The binder covers a mostly helical surface of a dinitrogenase iron-molybdenum cofactor biosynthesis protein from the Terrabacteria group, where small nonpolar residues lie among polar and acidic ones. It is a nanobody, with three variable loops (CDR1, CDR2 and CDR3) on a supporting framework. All structures and binding effects here are computed, and none has been tested by experiment.

Target: MKIAVSAQGKSVEAAVDPRFGRCPYLVIVDTATMDAEGMDNPGALAGTGAGVAAAQIAADAGAEAVITGVVGPHAFEALSSGKIRAYGPAKGSVRDAVEQFQAGQLGELQQPNAPLHAGDRRHLT

Starting binder, the first running best: QVQLVESGGGLVQAGGSLRLSCVVSGSVPSRYVMGWYRQAPGKQRELVAAISSLGIIDYVDSVKGRFTISKDNAKKTVYLQMNSLKPEDTADYFCNLVPISNFNNDVWGQGTQVTVSS

Predicted structure:
Amino acid sequence: MKIAVSAQGKSVEAAVDPRFGRCPYLVIVDTATMDAEGMDNPGALAGTGAGVAAAQIAADAGAEAVITGVVGPHAFEALSSGKIRAYGPAKGSVRDAVEQFQAGQLGELQQPNAPLHAGDRRHLT
Amino acid sequence: QVQLVESGGGLVQAGGSLRLSCVVSGSVPSRYVMGWYRQAPGKQRELVAAISSLGIIDYVDSVKGRFTISKDNAKKTVYLQMNSLKPEDTADYFCNLVPISNFNNDVWGQGTQVTVSS
């Protein structure tokens, strides 16, 4: 099956990004072959709709699930609307997260695991 | 080149319903996010609802349960069904299309006014 990992870079050595819709990259992994492809997430810079855009990108790549750190209510709704399962919280590298997923060590999220404003980025940088 | 034309706005009493339409013409990208945005006088434009080319949907909290976004691919049209309208929903409503490959290449319609009287 194909899975998408929210990531801070395009390779399996990159750190997991904890934010699904706002991550700069998605790493698409085929768990049957372990082939991986890093993709930009251009929706990360969108003012709104970032979760819808990220979910569309994962779906277009054939992903049936995502691995991420936290999922807010809006990102969870977008993934559910796209029939994409969410797993986490993941930490470490993309490689670490995929290995944990294959070992059955990441739980499927049944609800958002971040508060409504967890991803609110005001004027901090 | 993509063009968006909104229609369906008007004056309605509180509790009433309207259906907005956005007709898409031209070279429509295969992968996109479309949305309805609104702007009241003196306010910033805000997202109301979004739908992707695959039908992935999200809403702003204030309209959940009252508004429904949908699309008809054969008619190249995106709809916003607005039920249980409140005076706070009064705004210009704009349709937007963003190609997923290039979020800097978005397209806007001209807008349609919705006025909800108490």
């Amino acid at each position: 099956m194909k899975i998408a990992v929210s990531a801070q870079g395009k390779s399996v050595e990159a750190a997991v990004d904890p934010r699904f819709g706002r991550c700069p990259y998605l790493v698409i992994v085929d768990t049957a072959t372990m082939d991986a492809e890093g993709m930009d997430n251009p929706g990360a810079l969108a003012g709104t709709g970032a979760g819808v855009a990220a979910a569309q990108i994962a779906a277009d790549a054939g992903a049936e699930a995502v691995i991420t750190g936290v999922v807010g209510p809006h990102a969870f709704e977008a993934l559910s609307s796209g029939k994409i399962r969410a797993y986490g919280p993941a930490k470490g590298s993309v490689r670490d997260a995929v290995e944990q997923f294959q070992a059955g060590q990441l739980g499927e999220l049944q609800q958002p695991n971040a508060p409504l404003h967890a991803g609110d980025r005001r004027h901090l940088t | 080149q993509v063009q968006l034309v909104e229609s369906g706005g008007g004056l309605v009493q509180a509790g009433g319903s309207l259906r907005l339409s956005c007709v898409v013409s031209g070279s429509v990208p295969s992968r996109y996010v479309m949305g309805w945005y609104r702007q009241a006088p003196g306010k910033q434009r805000e997202l109301v609802a979004a739908i992707s080319s695959l039908g992935i949907i999200d809403y702003v909290d204030s309209v959940k349960g009252r508004f429904t976004i949908s699309k008809d691919n054969a008619k190249k049209t995106v709809y916003l069904q607005m039920n249980s309208l409140k005076p706070e929903d009064t705004a210009d409503y704009f349709c937007n299309l963003v190609p997923i490959s290039n979020f800097n290449n978005d397209v806007w319609g001209q807008g349609t006014q919705v006025t909800v009287s108490s």

Numbering runs sequentially along each chain rather than by an antibody scheme. All mutations are in the binder.

Q: What does S53R/F103G do to the starting binder?

A: This design is predicted to bind much more weakly, and it cannot be placed reliably on the target. In CDR2, S53 hydrogen-bonds to target Q56, while F103 in CDR3 rests against target P42, G43, A46 and A53. Losing that ring or crowding Q56 with arginine could be responsible. The starting binder stays.

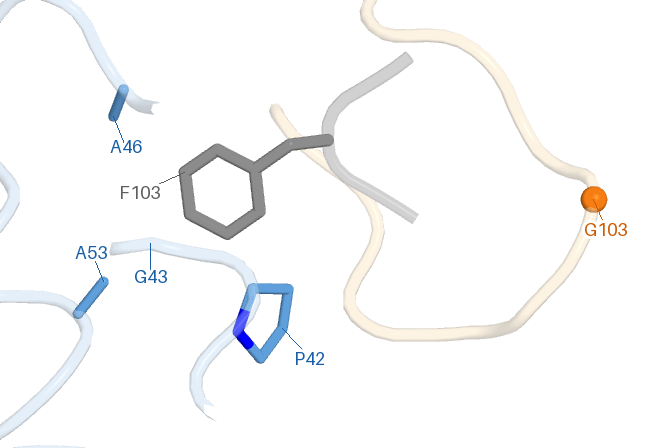
F103G is laid onto the earlier pose near target P42, G43, A46 and A53, with the old side chain gray, the new orange and target residues blue. Only one of the repeated predictions is pictured each time, with dashes for its possible hydrogen bonds; the text counts only contacts that most of the models share.

Q: How does S52M/L54S fare?

A: Much weaker binding is predicted, with no dependable pose. Both original CDR2 residues touch target Q56, S52 with a hydrogen bond and L54 with a backbone hydrogen bond. Methionine lacks serine's hydroxyl and needs more room, which may be the problem. Neither mutation is kept.

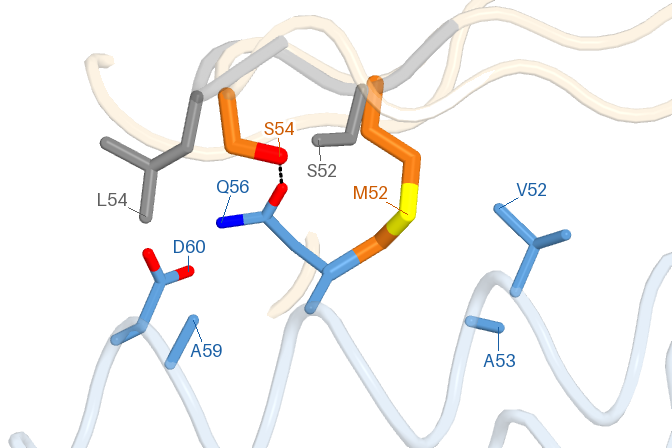
S52M/L54S is shown with target V52, A53, Q56, A59 and D60.

Q: What about L54P/Y59G?

A: The pair is predicted to bind far more weakly and is dropped. Binder L54 and Y59 hydrogen-bond through their backbones to target Q56 and H74, respectively. Proline restricts a backbone and glycine loosens it, so either might disturb CDR2, though the placement is too uncertain to tell.

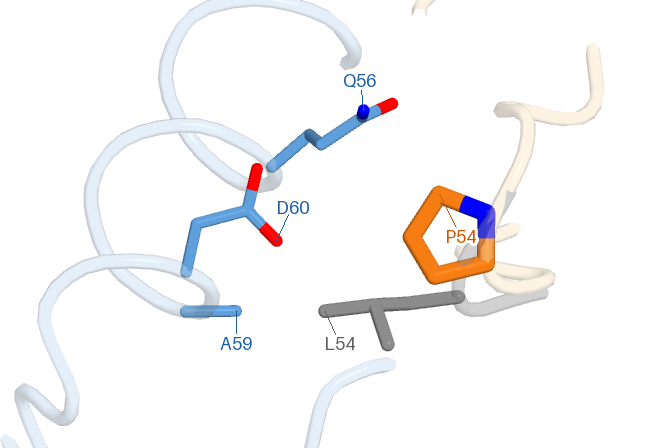
L54P appears beside target Q56, A59 and D60.

Q: What happens with R31M/L54M?

A: Predicted binding is weaker, so the running best stands. R31 in CDR1 forms a salt bridge with target D60, which neutral methionine cannot reproduce. The change at 54, beside target Q56, is chemically milder, but no trustworthy pose shows what it does.

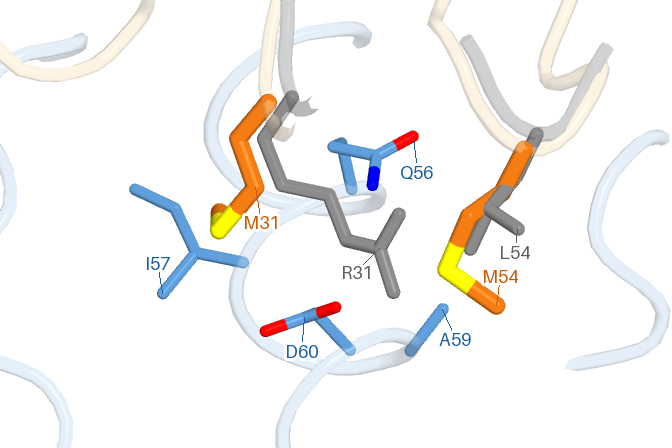
R31M/L54M is drawn with target Q56, I57, A59 and D60.

Q: And R31E/L54V?

A: This design is expected to bind much more weakly and is discarded. Glutamate replaces the positive partner of target D60 with a like charge, and valine adds branching next to the backbone that bonds to target Q56. Repulsion is plausible but remains an inference, as the binding position is unresolved.

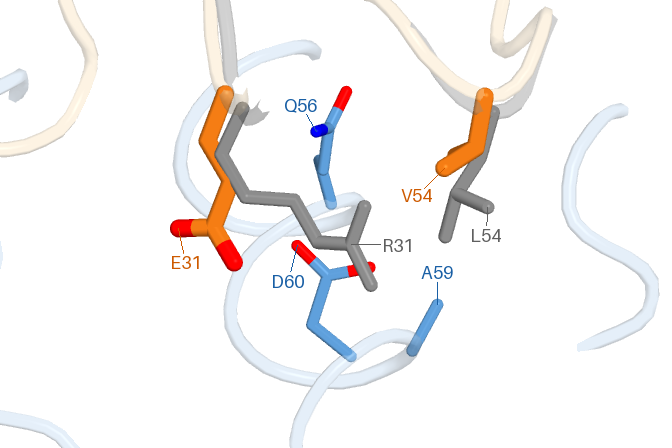
R31E/L54V is shown near target Q56, A59 and D60.

Q: Where does R31G/F103W lead?

A: It is predicted to bind more weakly, without a credible pose, and is not adopted. Glycine gives up the salt bridge to target D60. Tryptophan keeps an aromatic ring at 103 but may fit the small residues around target G43 differently.

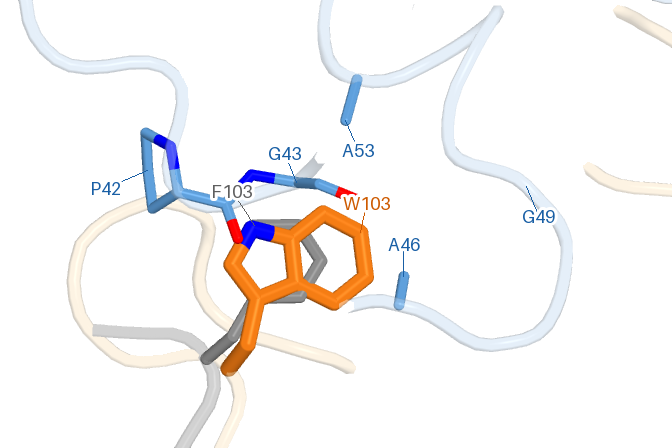
F103W appears with target P42, G43, A46, G49 and A53.

Q: What comes of R31G/S52I?

A: The prediction is for much weaker binding, and the running best is unchanged. These mutations remove the charge facing target D60 and the hydroxyl beside target Q56. Losing both polar groups may explain the drop, although the new contacts cannot be established.

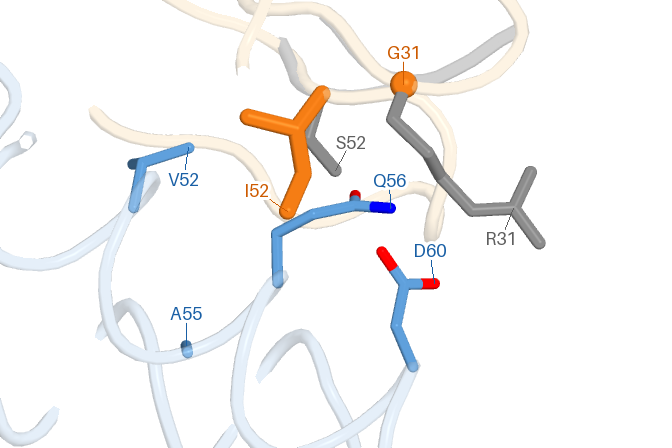
R31G/S52I is overlaid on the earlier pose with target V52, A55, Q56 and D60.

Q: How does R31Y/D58H compare?

A: It is predicted to bind far more weakly and is set aside. D58 in CDR2 touches and hydrogen-bonds to target H74, but also lies near the like charge of target E77. Histidine could ease that repulsion yet disrupt the bond, while tyrosine forfeits the salt bridge to target D60. No reliable pose distinguishes these effects.

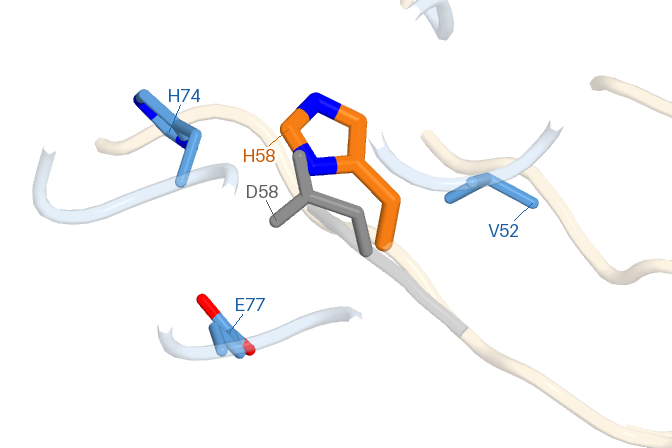
D58H is laid onto the earlier pose beside target V52, H74 and E77.

Q: What does S52A/I56W do?

A: Binding is predicted to be much weaker, the placement is uncertain, and the starting binder remains. I56 in CDR2 nestles among target V52, A55, Q56, A78 and G82, where tryptophan may be too bulky. Alanine at 52 also removes the hydroxyl next to target Q56.

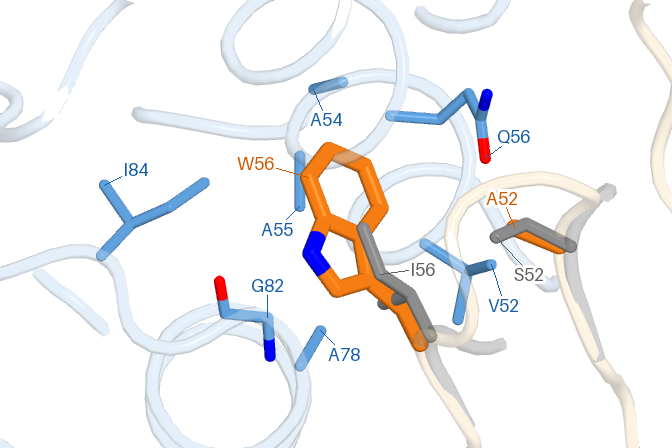
S52A/I56W is overlaid on the earlier pose with target V52, A54, A55, Q56, A78, G82 and I84.

Q: What happens with L54G/I57T?

A: This design is predicted to bind much more tightly and becomes the running best. In CDR2, T57 keeps isoleucine's backbone hydrogen bond to target S81 and adds another to the same residue, as suits a side chain with a hydroxyl. G54 gives up leucine's packing against target Q56 but retains the backbone bond, while binder S53 loses its bond to Q56. The extra bond to S81, a more flexible loop, or both could explain the gain.

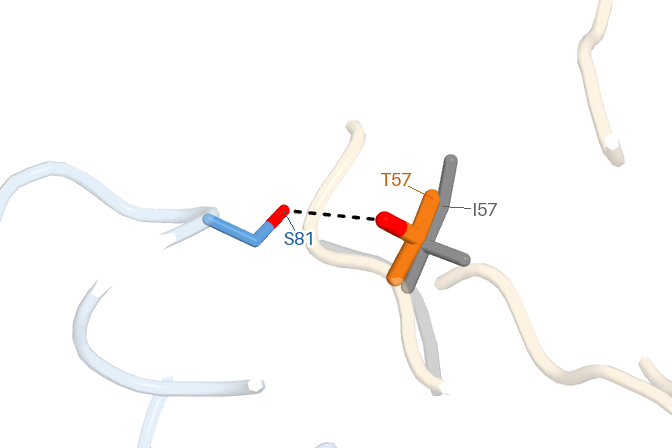
I57T is shown beside target S81.

Q: How does G54L/I100L fare on that background?

A: Weaker binding is predicted, so neither mutation is carried forward. Leucine at 54 again lies against target Q56, and binder S53 regains its bond there. In CDR3, L100 still touches target Q56 but lacks isoleucine's contact with target I57. The binder also shifts: framework Y37 loses a hydrogen bond to target T48, and F103 leaves target G43 and A46. These losses may outweigh the restored contacts.

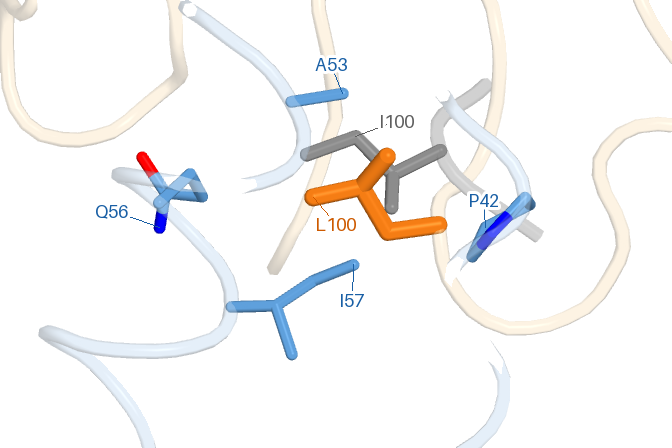
I100L is drawn with target P42, A53, Q56 and I57.

Q: What about I51V/G54H?

A: The design is predicted to bind much more weakly and is dropped, with no convincing pose. I51 in CDR2 only grazes target V52, so its contacts explain little. Histidine at 54 might strain the loop where glycine's backbone bonds to target Q56.

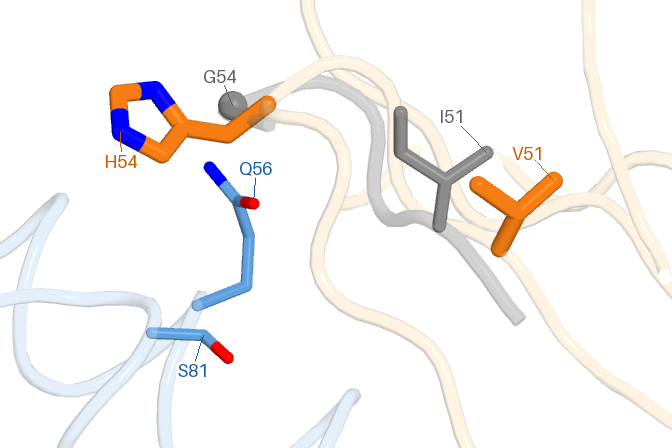
I51V/G54H appears with target Q56 and S81.

Q: What comes of S53H/I100L?

A: Tighter binding is predicted, making this the running best. Where S53 only brushed target Q56, the longer histidine lies against it and hydrogen-bonds to target D60. L100 keeps contact with target Q56 but not target I57, and binder F103 loses target A53. The histidine's new contacts are a plausible source of the gain, though it was never tried alone.

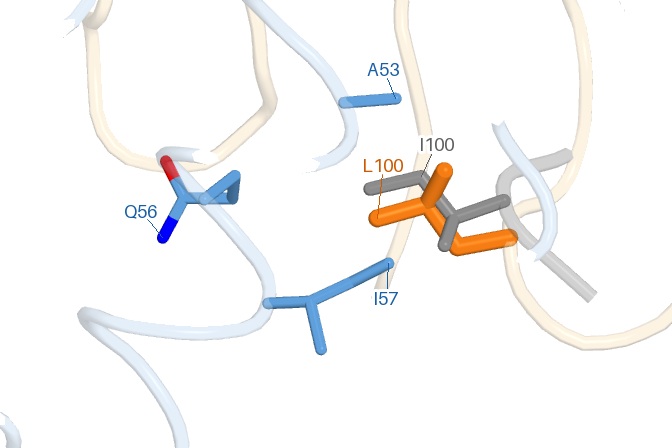
I100L is shown near target A53, Q56 and I57.

Q: How does A50F/Y59E compare?

A: It is predicted to bind more weakly and is not kept. In CDR2, A50 scarcely reaches target V52, whereas phenylalanine meets target T48, G49 and V52. However, binder I56 loses its contact with V52. Position 59 also moves its backbone bond from target H74 to target E77, with like charges now close together. Repulsion or disturbed packing may cancel the value of the added ring.

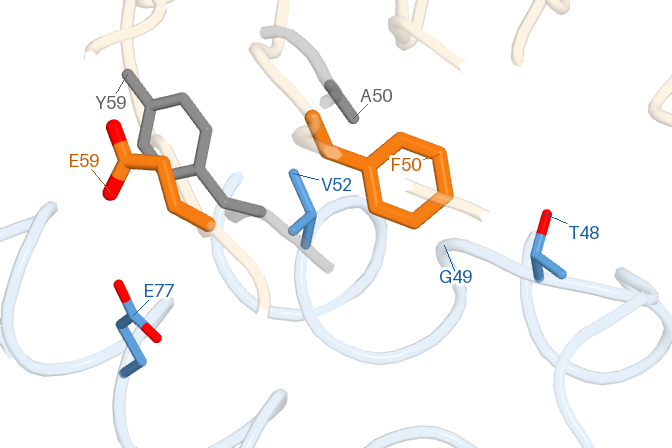
A50F/Y59E is drawn with target T48, G49, V52 and E77.

Q: Where does G54K/D58G lead?

A: Far weaker binding is predicted, and the running best stays. Glycine at 58 removes the aspartate that touches and bonds to target H74, while lysine puts a long, charged side chain into the loop beside target Q56. Either could hurt, and the pose is too doubtful to say which.

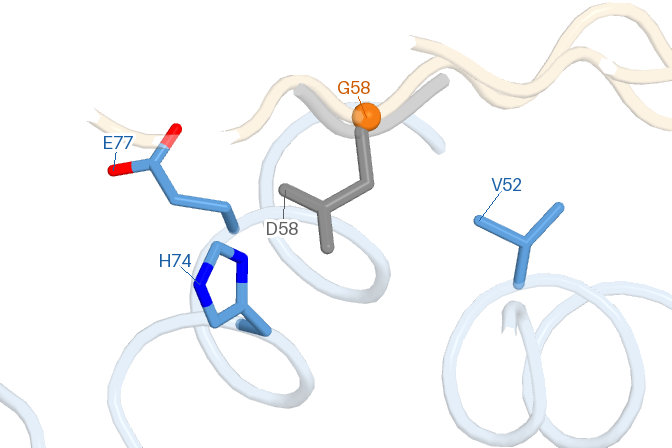
D58G is laid onto the earlier pose near target V52, H74 and E77.

The best design overall carries S53H/L54G/I57T/I100L. It is predicted to bind much more tightly than the starting binder, with moderate confidence in its modeled interface.

Final binder: QVQLVESGGGLVQAGGSLRLSCVVSGSVPSRYVMGWYRQAPGKQRELVAAISHGGITDYVDSVKGRFTISKDNAKKTVYLQMNSLKPEDTADYFCNLVPLSNFNNDVWGQGTQVTVSS

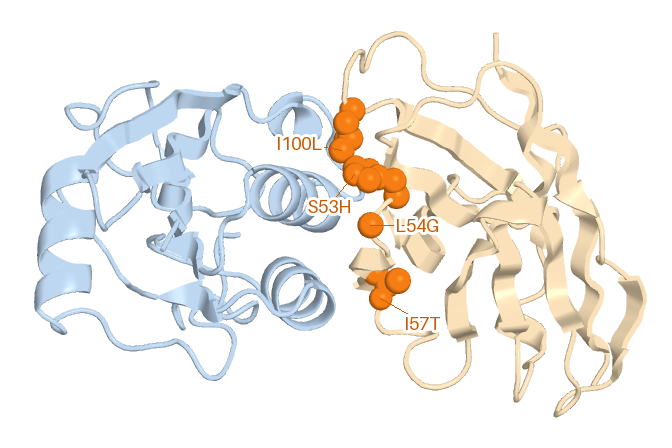
The final complex shows the target in pale blue and the binder in pale orange, with side chains that differ from the start as orange spheres.

The predictions favor a binder whose CDR2 carries most of the interface. Around target Q56, that means a small hydroxyl at binder 52, glycine at 54, and histidine at 53 reaching target D60. Binder I56 supplies medium-sized nonpolar packing, T57 hydrogen-bonds to target S81, and D58 and the backbone of Y59 engage target H74. The target's acidic D60 and E77 pair with positive side chains, binder R31 and framework K64. Further packing comes from binder V33 against target V52 and A53, Y37 and L47 against target T48, L100 against target Q56, and F103 against target P42 and L45.

The predictions argue against removing the charge at binder 31 or the hydroxyl at 52, replacing D58 or F103, adding bulk at 50, 54 or 56, and placing an acid at 59 near target E77. Because every design changed two positions together, these preferences are inferences rather than isolated effects.